# Fitting a nanobody around a lysine on THEM4

One lysine stands out on this face of the acyl-coenzyme A thioesterase THEM4. It projects from a helix, offering a positive tip, a greasy stem and a backbone that can hydrogen-bond, and all three binding loops of the starting nanobody converged on it. The structures and binding effects described here may be believable, but they were computed and never measured.

The target: MSEWIDDGYCIACGENNPIGMHLKFEAVGEGIEAKYAFPREFQGYSNMAHGGMIALLLDEIMVNLPWKKYNTPVVSADIRIKLKKPIMTGEPVRARAWFVKEKSRVFIVKSEVLLEKDGTIAAEGEALCVKVDGKKTGI

The starting nanobody: QVQLQESGGGLVQPGGSLRLSCAASGFALSNFSARWYRQAPGEEREFVAFISWNGRNTNYADSVKGRFTISRDNGKNTLYLQMNSLKPEDTAVYFCVAMDGKRPYSWGQGTQVTVSS

A model of the two together, with the target as the first chain:
Amino acid sequence: MSEWIDDGYCIACGENNPIGMHLKFEAVGEGIEAKYAFPREFQGYSNMAHGGMIALLLDEIMVNLPWKKYNTPVVSADIRIKLKKPIMTGEPVRARAWFVKEKSRVFIVKSEVLLEKDGTIAAEGEALCVKVDGKKTGI
Amino acid sequence: QVQLQESGGGLVQPGGSLRLSCAASGFALSNFSARWYRQAPGEEREFVAFISWNGRNTNYADSVKGRFTISRDNGKNTLYLQMNSLKPEDTAVYFCVAMDGKRPYSWGQGTQVTVSS
């Protein structure tokens, strides 16, 4: 029985979710990156990406790193987000994630969102990613 | 157009070897981790092997450890599965999959492996 199944409906990366972000992840060095531009549908205040959507981007890229590097399903047990500068809707950004610590049962992962225009760090994330136990994936 | 195409399947005697290839076109395989799966008739698809995008991390189903080796040649945009010491239980259609993090990006069509005297 598969337990941590991705059925394509993830709000962040699921290609079958018609209202999702449809994130794609690129391998860069030992980490991953995602290019994105928040559409108007994901705005908070006028012309600004909603802080919760920025947090969703950071959470998802941090979760996908263990999957991509180690084939390891994780859940985010603790997520900390710092929103440092506004991101405008339509503005190209680049998210990136990397491991800080790799332990037997957990990963500590960090992430950033950078404005493509000048490399300004607009947001940061850190997560405690707990490896899910005892199950074989069916994907 | 994004495509994965397996080759190298066939009929082999128990104890024999086969090498499967999975050629990618329309995208750079080097951006993706990858898996082999297999499926026997009437059974669920079963994980066989995983390899990270740079080839440095691998893992295997217990049923194939020590007999199968996943590898990649990013210069040839190709994934491989070396299958040694084959058993009748390894008979299945074998699929390669490019993975974009936790989700499948592209699936191959599958190649039949039959292990029989």

Residues are numbered sequentially along each chain, without an antibody numbering scheme. The lysine is the target's K68. The nanobody's CDR1 lay against it, CDR2 covered the neighbouring K69, Y70 and N71, and CDR3 reached toward the target's C13, E60 and W67. Each design below was made from the current lead, initially the starting nanobody, and compared with it.

## R35S

R35, in CDR1, hydrogen-bonded to the target's N71. With serine in its place, the design came out about level in the prediction, and the lead was unchanged.

The short side chain only grazed N71, and the binder's N59 lost its bond to that residue too. Meanwhile, the binder's S33 gained a hydrogen bond to the target's K68 backbone. Either this compensated, or the bonds to N71 were worth little.

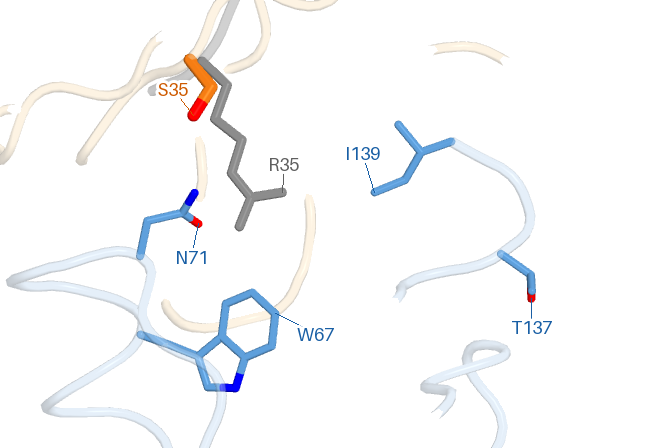
R35S near the target's W67, N71, T137 and I139, with the old side chain gray, the new one orange and target residues blue. Only one of the repeated predictions is pictured each time, with dashes for its possible hydrogen bonds; only those that persist from model to model count as bonds in the text.

## N54G

In CDR2, N54 made only glancing contact with the target's E30. The modelled interface improved when it became glycine, and this design became the current lead.

G54 had no consistent contact of its own, but the nanobody shifted. Its N31 now packed against and hydrogen-bonded to the target's E26, and also bonded to the A27 backbone, while its F50 and N59 gave up some contacts around the target's K69 to N71. Glycine's flexible backbone may have allowed the loops to settle differently.

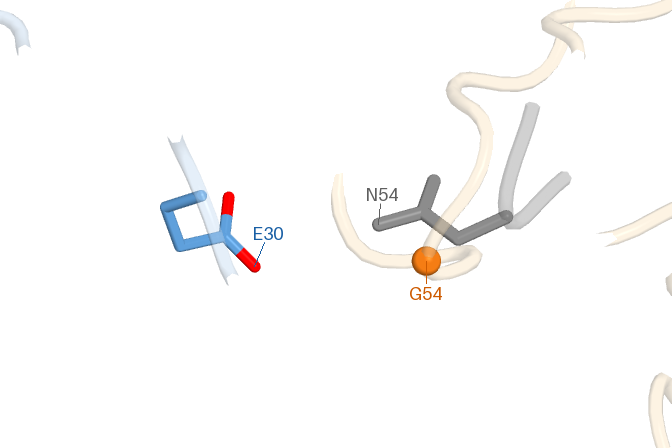
N54G beside the target's E30.

## N31T

Besides those new contacts with the target's E26 and A27, N31 in CDR1 made a backbone hydrogen bond to K68. The threonine version was expected to be a much weaker binder and was set aside.

The pose moved again, leaving T31 just brushing the target's A27 and K68. Threonine is shorter than asparagine and branches near the backbone, so it probably could not reproduce the hydrogen bonds that this lead used.

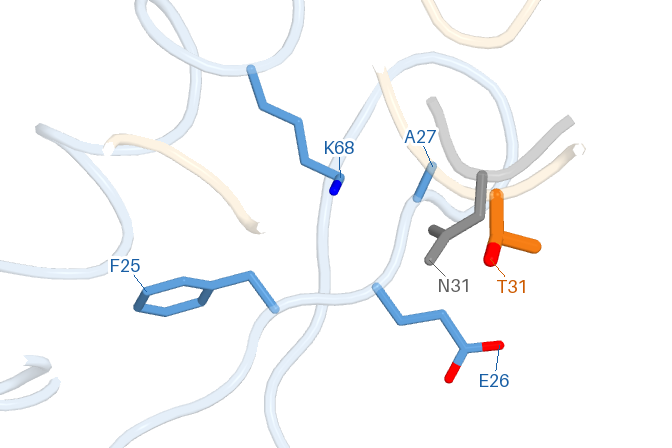
N31T with the target's F25, E26, A27 and K68.

## K102R

In the current lead, K102 of CDR3 packed against the target's D6 and W67, formed a salt bridge with D6 and bonded through its backbone to T137. Changing it to arginine put the design far behind in the prediction.

No reliable binding pose emerged. Since the positive charge was preserved, shape is the likelier problem: arginine's broad, flat tip may not fit where lysine's compact one did.

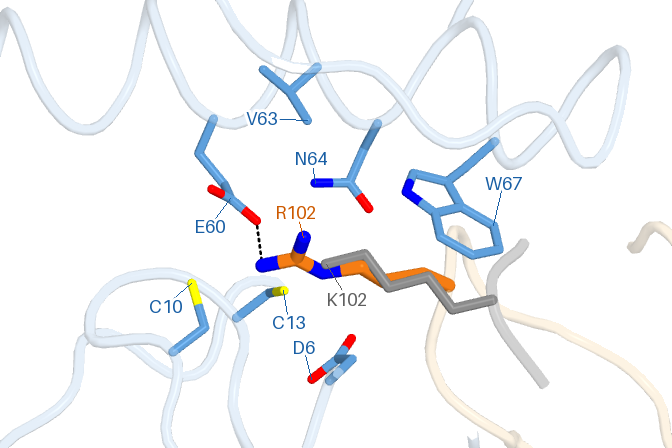
K102R among the target's D6, C10, C13, E60, N64 and W67.

## N31T/F32Y/R56D

This design paired threonine at position 31, the contact with the target's E26, A27 and K68, with two further mutations. F32 in CDR1 had lightly touched the target's K68, and R56 in CDR2 had formed a salt bridge with its E30. The modelled interface deteriorated sharply.

The nanobody could not be placed with confidence. N31T had already fared badly on this lead, but the separate effects of the other mutations cannot be read from this result.

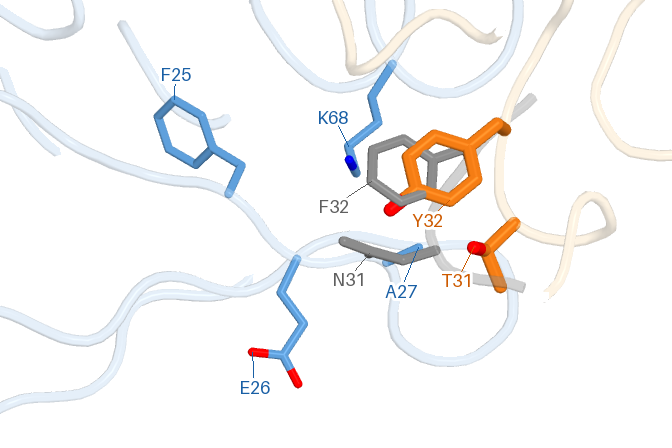
N31T and F32Y near the target's F25, E26, A27 and K68.

## N31T/G54N/R56D

Here N31T and R56D came with a return to asparagine at position 54. Again they replaced N31's hydrogen bonds and R56's salt bridge to the target's E30, while G54 had no steady partner. The combination was expected to be a stronger binder and took over as the current lead.

T31 packed on the target's E26 and used its backbone to bond with A27 and K68. N54 skimmed the target's E30, and D56 put a like charge near it. Elsewhere, the binder's S33 packed on K68, its F50 regained K69, and its framework residue Y37 bonded to the target's I139 backbone.

The contacts do not explain why trading a salt bridge for likely repulsion was tolerated, and no single mutation can take the credit. T31 had fared poorly in both designs containing G54, which suggests that its effect depends on the surrounding loops.

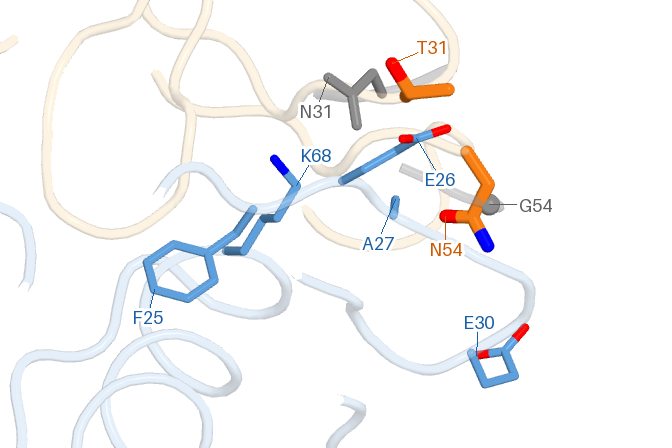
N31T and G54N with the target's F25, E26, A27, E30 and K68.

## G101N

G101, in CDR3, sat in faint contact with the target's N64, W67 and K68. With asparagine there, the design fell well behind in the prediction.

N101 packed on the target's F25 and bonded to its backbone. However, the binder lost T31's bond to K68, S33's packing on K68 and Y37's bond to I139. Making room for a side chain seems to have disturbed contacts across the interface.

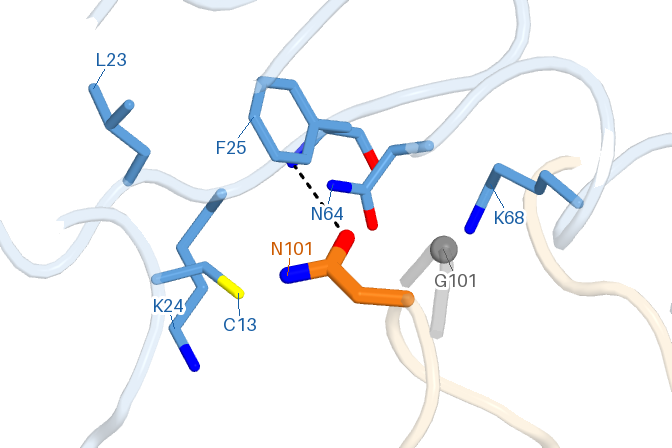
G101N near the target's C13, L23, K24, F25, N64 and K68.

## S33E

The small S33 of CDR1 rested against the target's K68. Glutamate at this position was expected to make a far weaker binder, so the lead stayed.

E33 did form a salt bridge with K68 and still packed on it. But the binder's T31 lost its backbone bond to that lysine, and its K102 lost the salt bridge to the target's D6. The longer, charged side chain probably cost more in fit than the new ion pair returned.

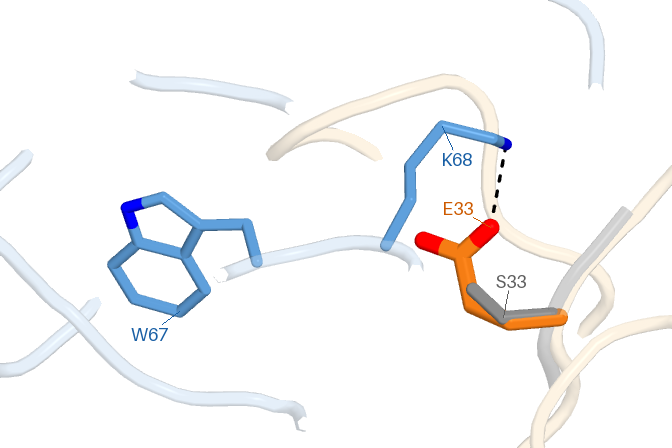
S33E beside the target's W67 and K68.

## S52V/G101N/K102I

S52 in CDR2 packed on the target's K69, and G101 lay lightly against N64, W67 and K68. In this lead, K102 packed among the target's D6, C10, C13 and W67, formed salt bridges with D6 and E60, and bonded through its backbone to N64. Mutating all three made the modelled interface much worse.

There was no dependable pose to inspect. G101N had been unfavourable alone, and isoleucine cannot pair with acidic residues, so either could have contributed.

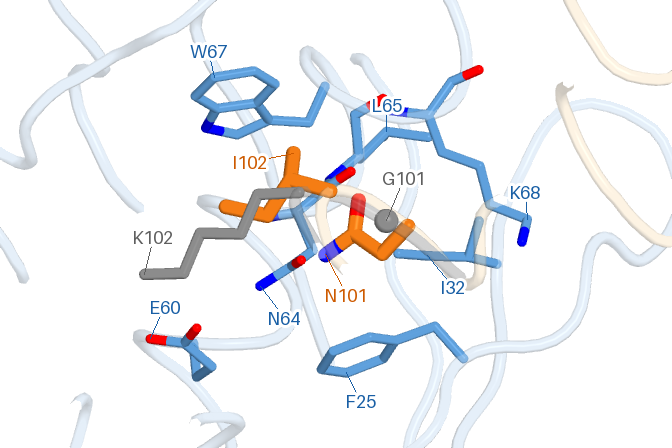
K102I and G101N, overlaid on the earlier design's pose, near the target's F25, E60, N64, W67 and K68.

## S33I/D100S/G101K

These mutations surrounded the target's K68. The binder's S33 packed on it, G101 grazed it, and D100 bonded to it through the backbone while also packing on the target's K24 and bonding to the F25 backbone. The design came out far behind in the prediction.

Its placement was uncertain. Crowding is a plausible cause, with two small residues enlarged, as is removing a negative charge and adding a positive one near the target's lysines.

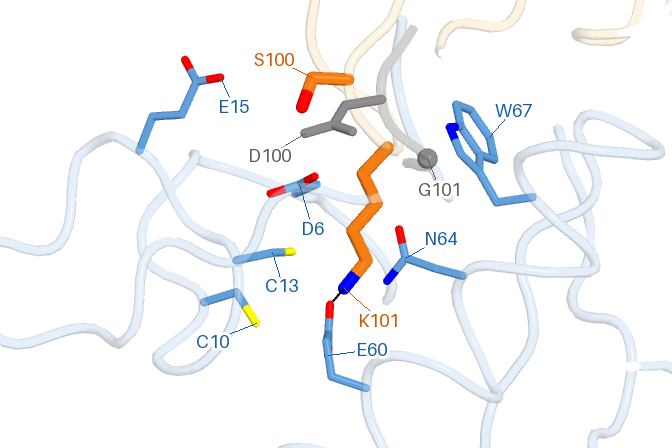
G101K and D100S with the target's D6, C10, C13, E15, E60, N64 and W67.

## G101R

This time arginine alone replaced the glycine next to the target's N64, W67 and K68. A much weaker binder was expected.

The model settled on no convincing complex. Together with G101N, this suggests that the position has little room, or needs a backbone shape that glycine adopts most easily.

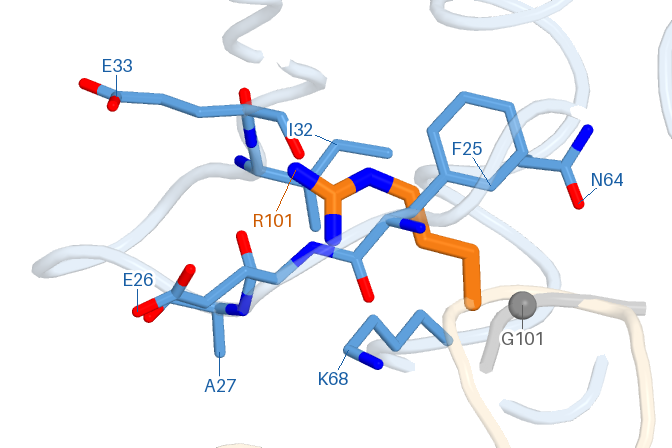
G101R, overlaid on the earlier design's pose, near the target's F25, E26, A27, N64 and K68.

## S52K

S52, the CDR2 serine packed against the target's K69, became lysine. The modelled interface deteriorated, though less severely than with G101R.

K52 kept that packing and formed a salt bridge with the target's E30, but it also brought its positive charge close to K69. Repulsion may have outweighed the attraction.

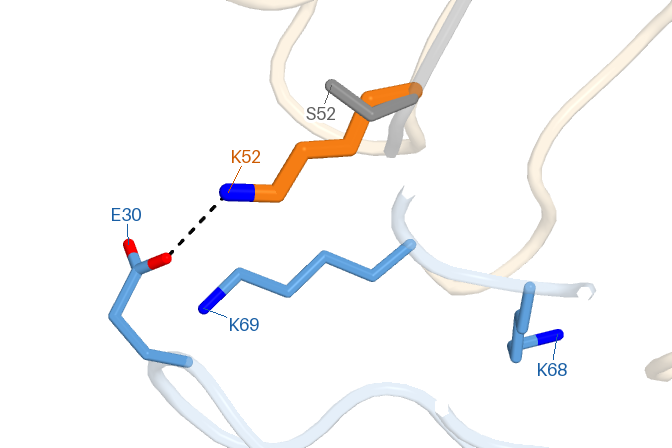
S52K among the target's E30, K68 and K69.

## S33T/F50S/K102L

One residue changed in each loop: S33 against the target's K68, F50 across its K69, Y70 and N71, and K102, the partner of its D6 and E60. The result trailed the current lead by a wide margin in the prediction.

No trustworthy pose was found. Losing an aromatic surface and the lysine's salt bridges could both matter, although this design cannot apportion the blame.

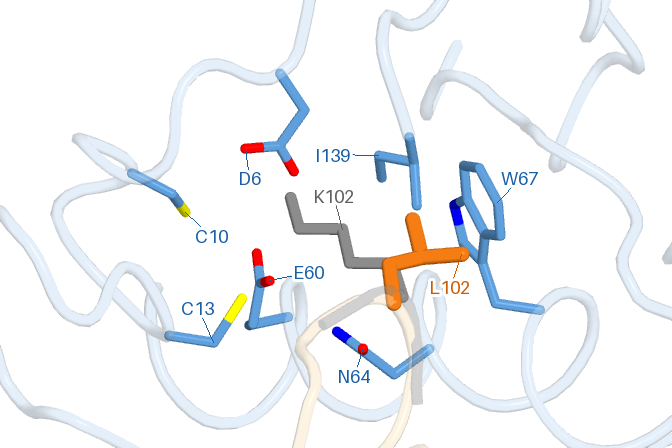
K102L, overlaid on the earlier design's pose, with the target's D6, C10, C13, E60, N64 and W67.

## T31A/F50I/N59G

T31 contacted the target's E26, A27 and K68. In CDR2, F50 covered the target's K69 to N71, and N59 hydrogen-bonded to N71 and the Y70 backbone. With all three made smaller, the nanobody was expected to be a far weaker binder.

It had no well-defined position on the target. Thinning the packing and removing N59's side chain at once may have left too little to hold it.

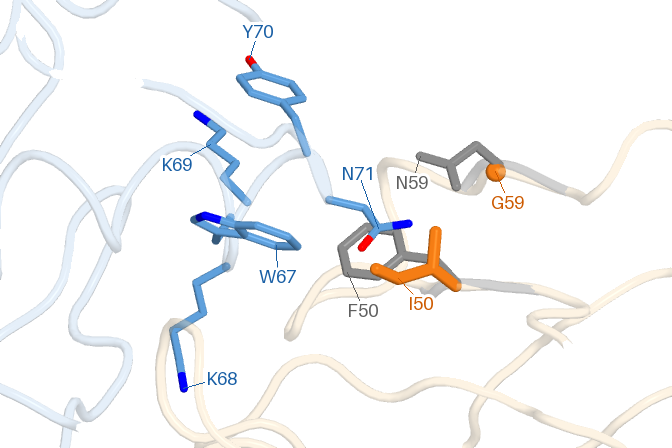
F50I and N59G near the target's W67, K68, K69, Y70 and N71.

## S33A

Alanine replaced S33, removing just the hydroxyl from a residue that packed on the target's K68. This design came out ahead in the prediction and became the current lead.

A33 kept the packing, and the binder's R103 gained contact with the target's G8. A methyl group probably suits the lysine's hydrocarbon stem better than a polar hydroxyl does. That reading fits the poor results of designs with bulkier residues here, though only glutamate was tested alone.

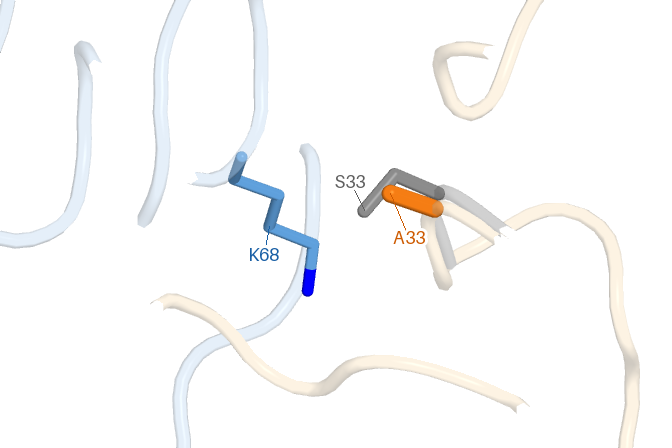
S33A against the target's K68.

## What this target wants

The S33A design was the best overall. It differed from the start by N31T/S33A/R56D, had a confidently modelled interface and was expected to be a much stronger binder.

Its sequence: QVQLQESGGGLVQPGGSLRLSCAASGFALSTFAARWYRQAPGEEREFVAFISWNGDNTNYADSVKGRFTISRDNGKNTLYLQMNSLKPEDTAVYFCVAMDGKRPYSWGQGTQVTVSS

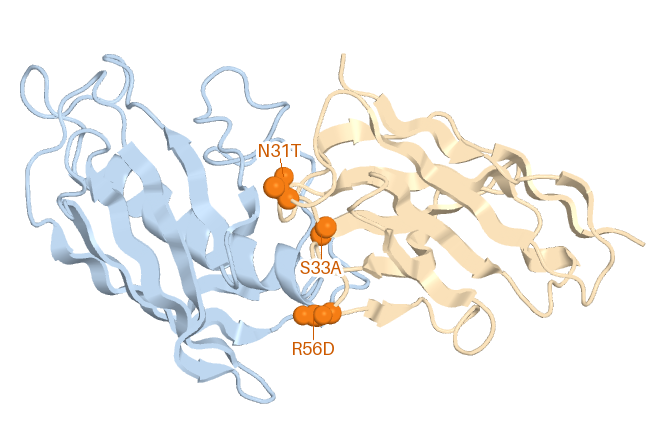
The final complex, with the target pale blue, the binder pale orange and side chains that differ from the start as orange spheres.

The predictions favor a close fit around the target's K68: a small, nonpolar residue at binder position 33, glycine at 101, and backbone hydrogen bonds from 31 and 100. They also favor lysine at 102, whose stem packed among the target's C10, C13 and W67 and whose charge paired with D6 and E60. Even arginine was a poor substitute.

Around that core, the binder's aromatic F50 and W53 covered the target's K68 to N71, with a small serine at 52 and the polar N59 alongside. R103 paired with the target's D6 and E15, and Y37 held I139. These are sensible contacts to preserve, although most were never tested individually. Position 35 tolerated serine, while 31, 54 and 56 are best judged together.

The predictions argue against adding bulk at 33 or 101, placing a positive charge beside the target's K69, and valuing a salt bridge for its own sake. Both S33E and S52K gained one, and both came out behind in the prediction.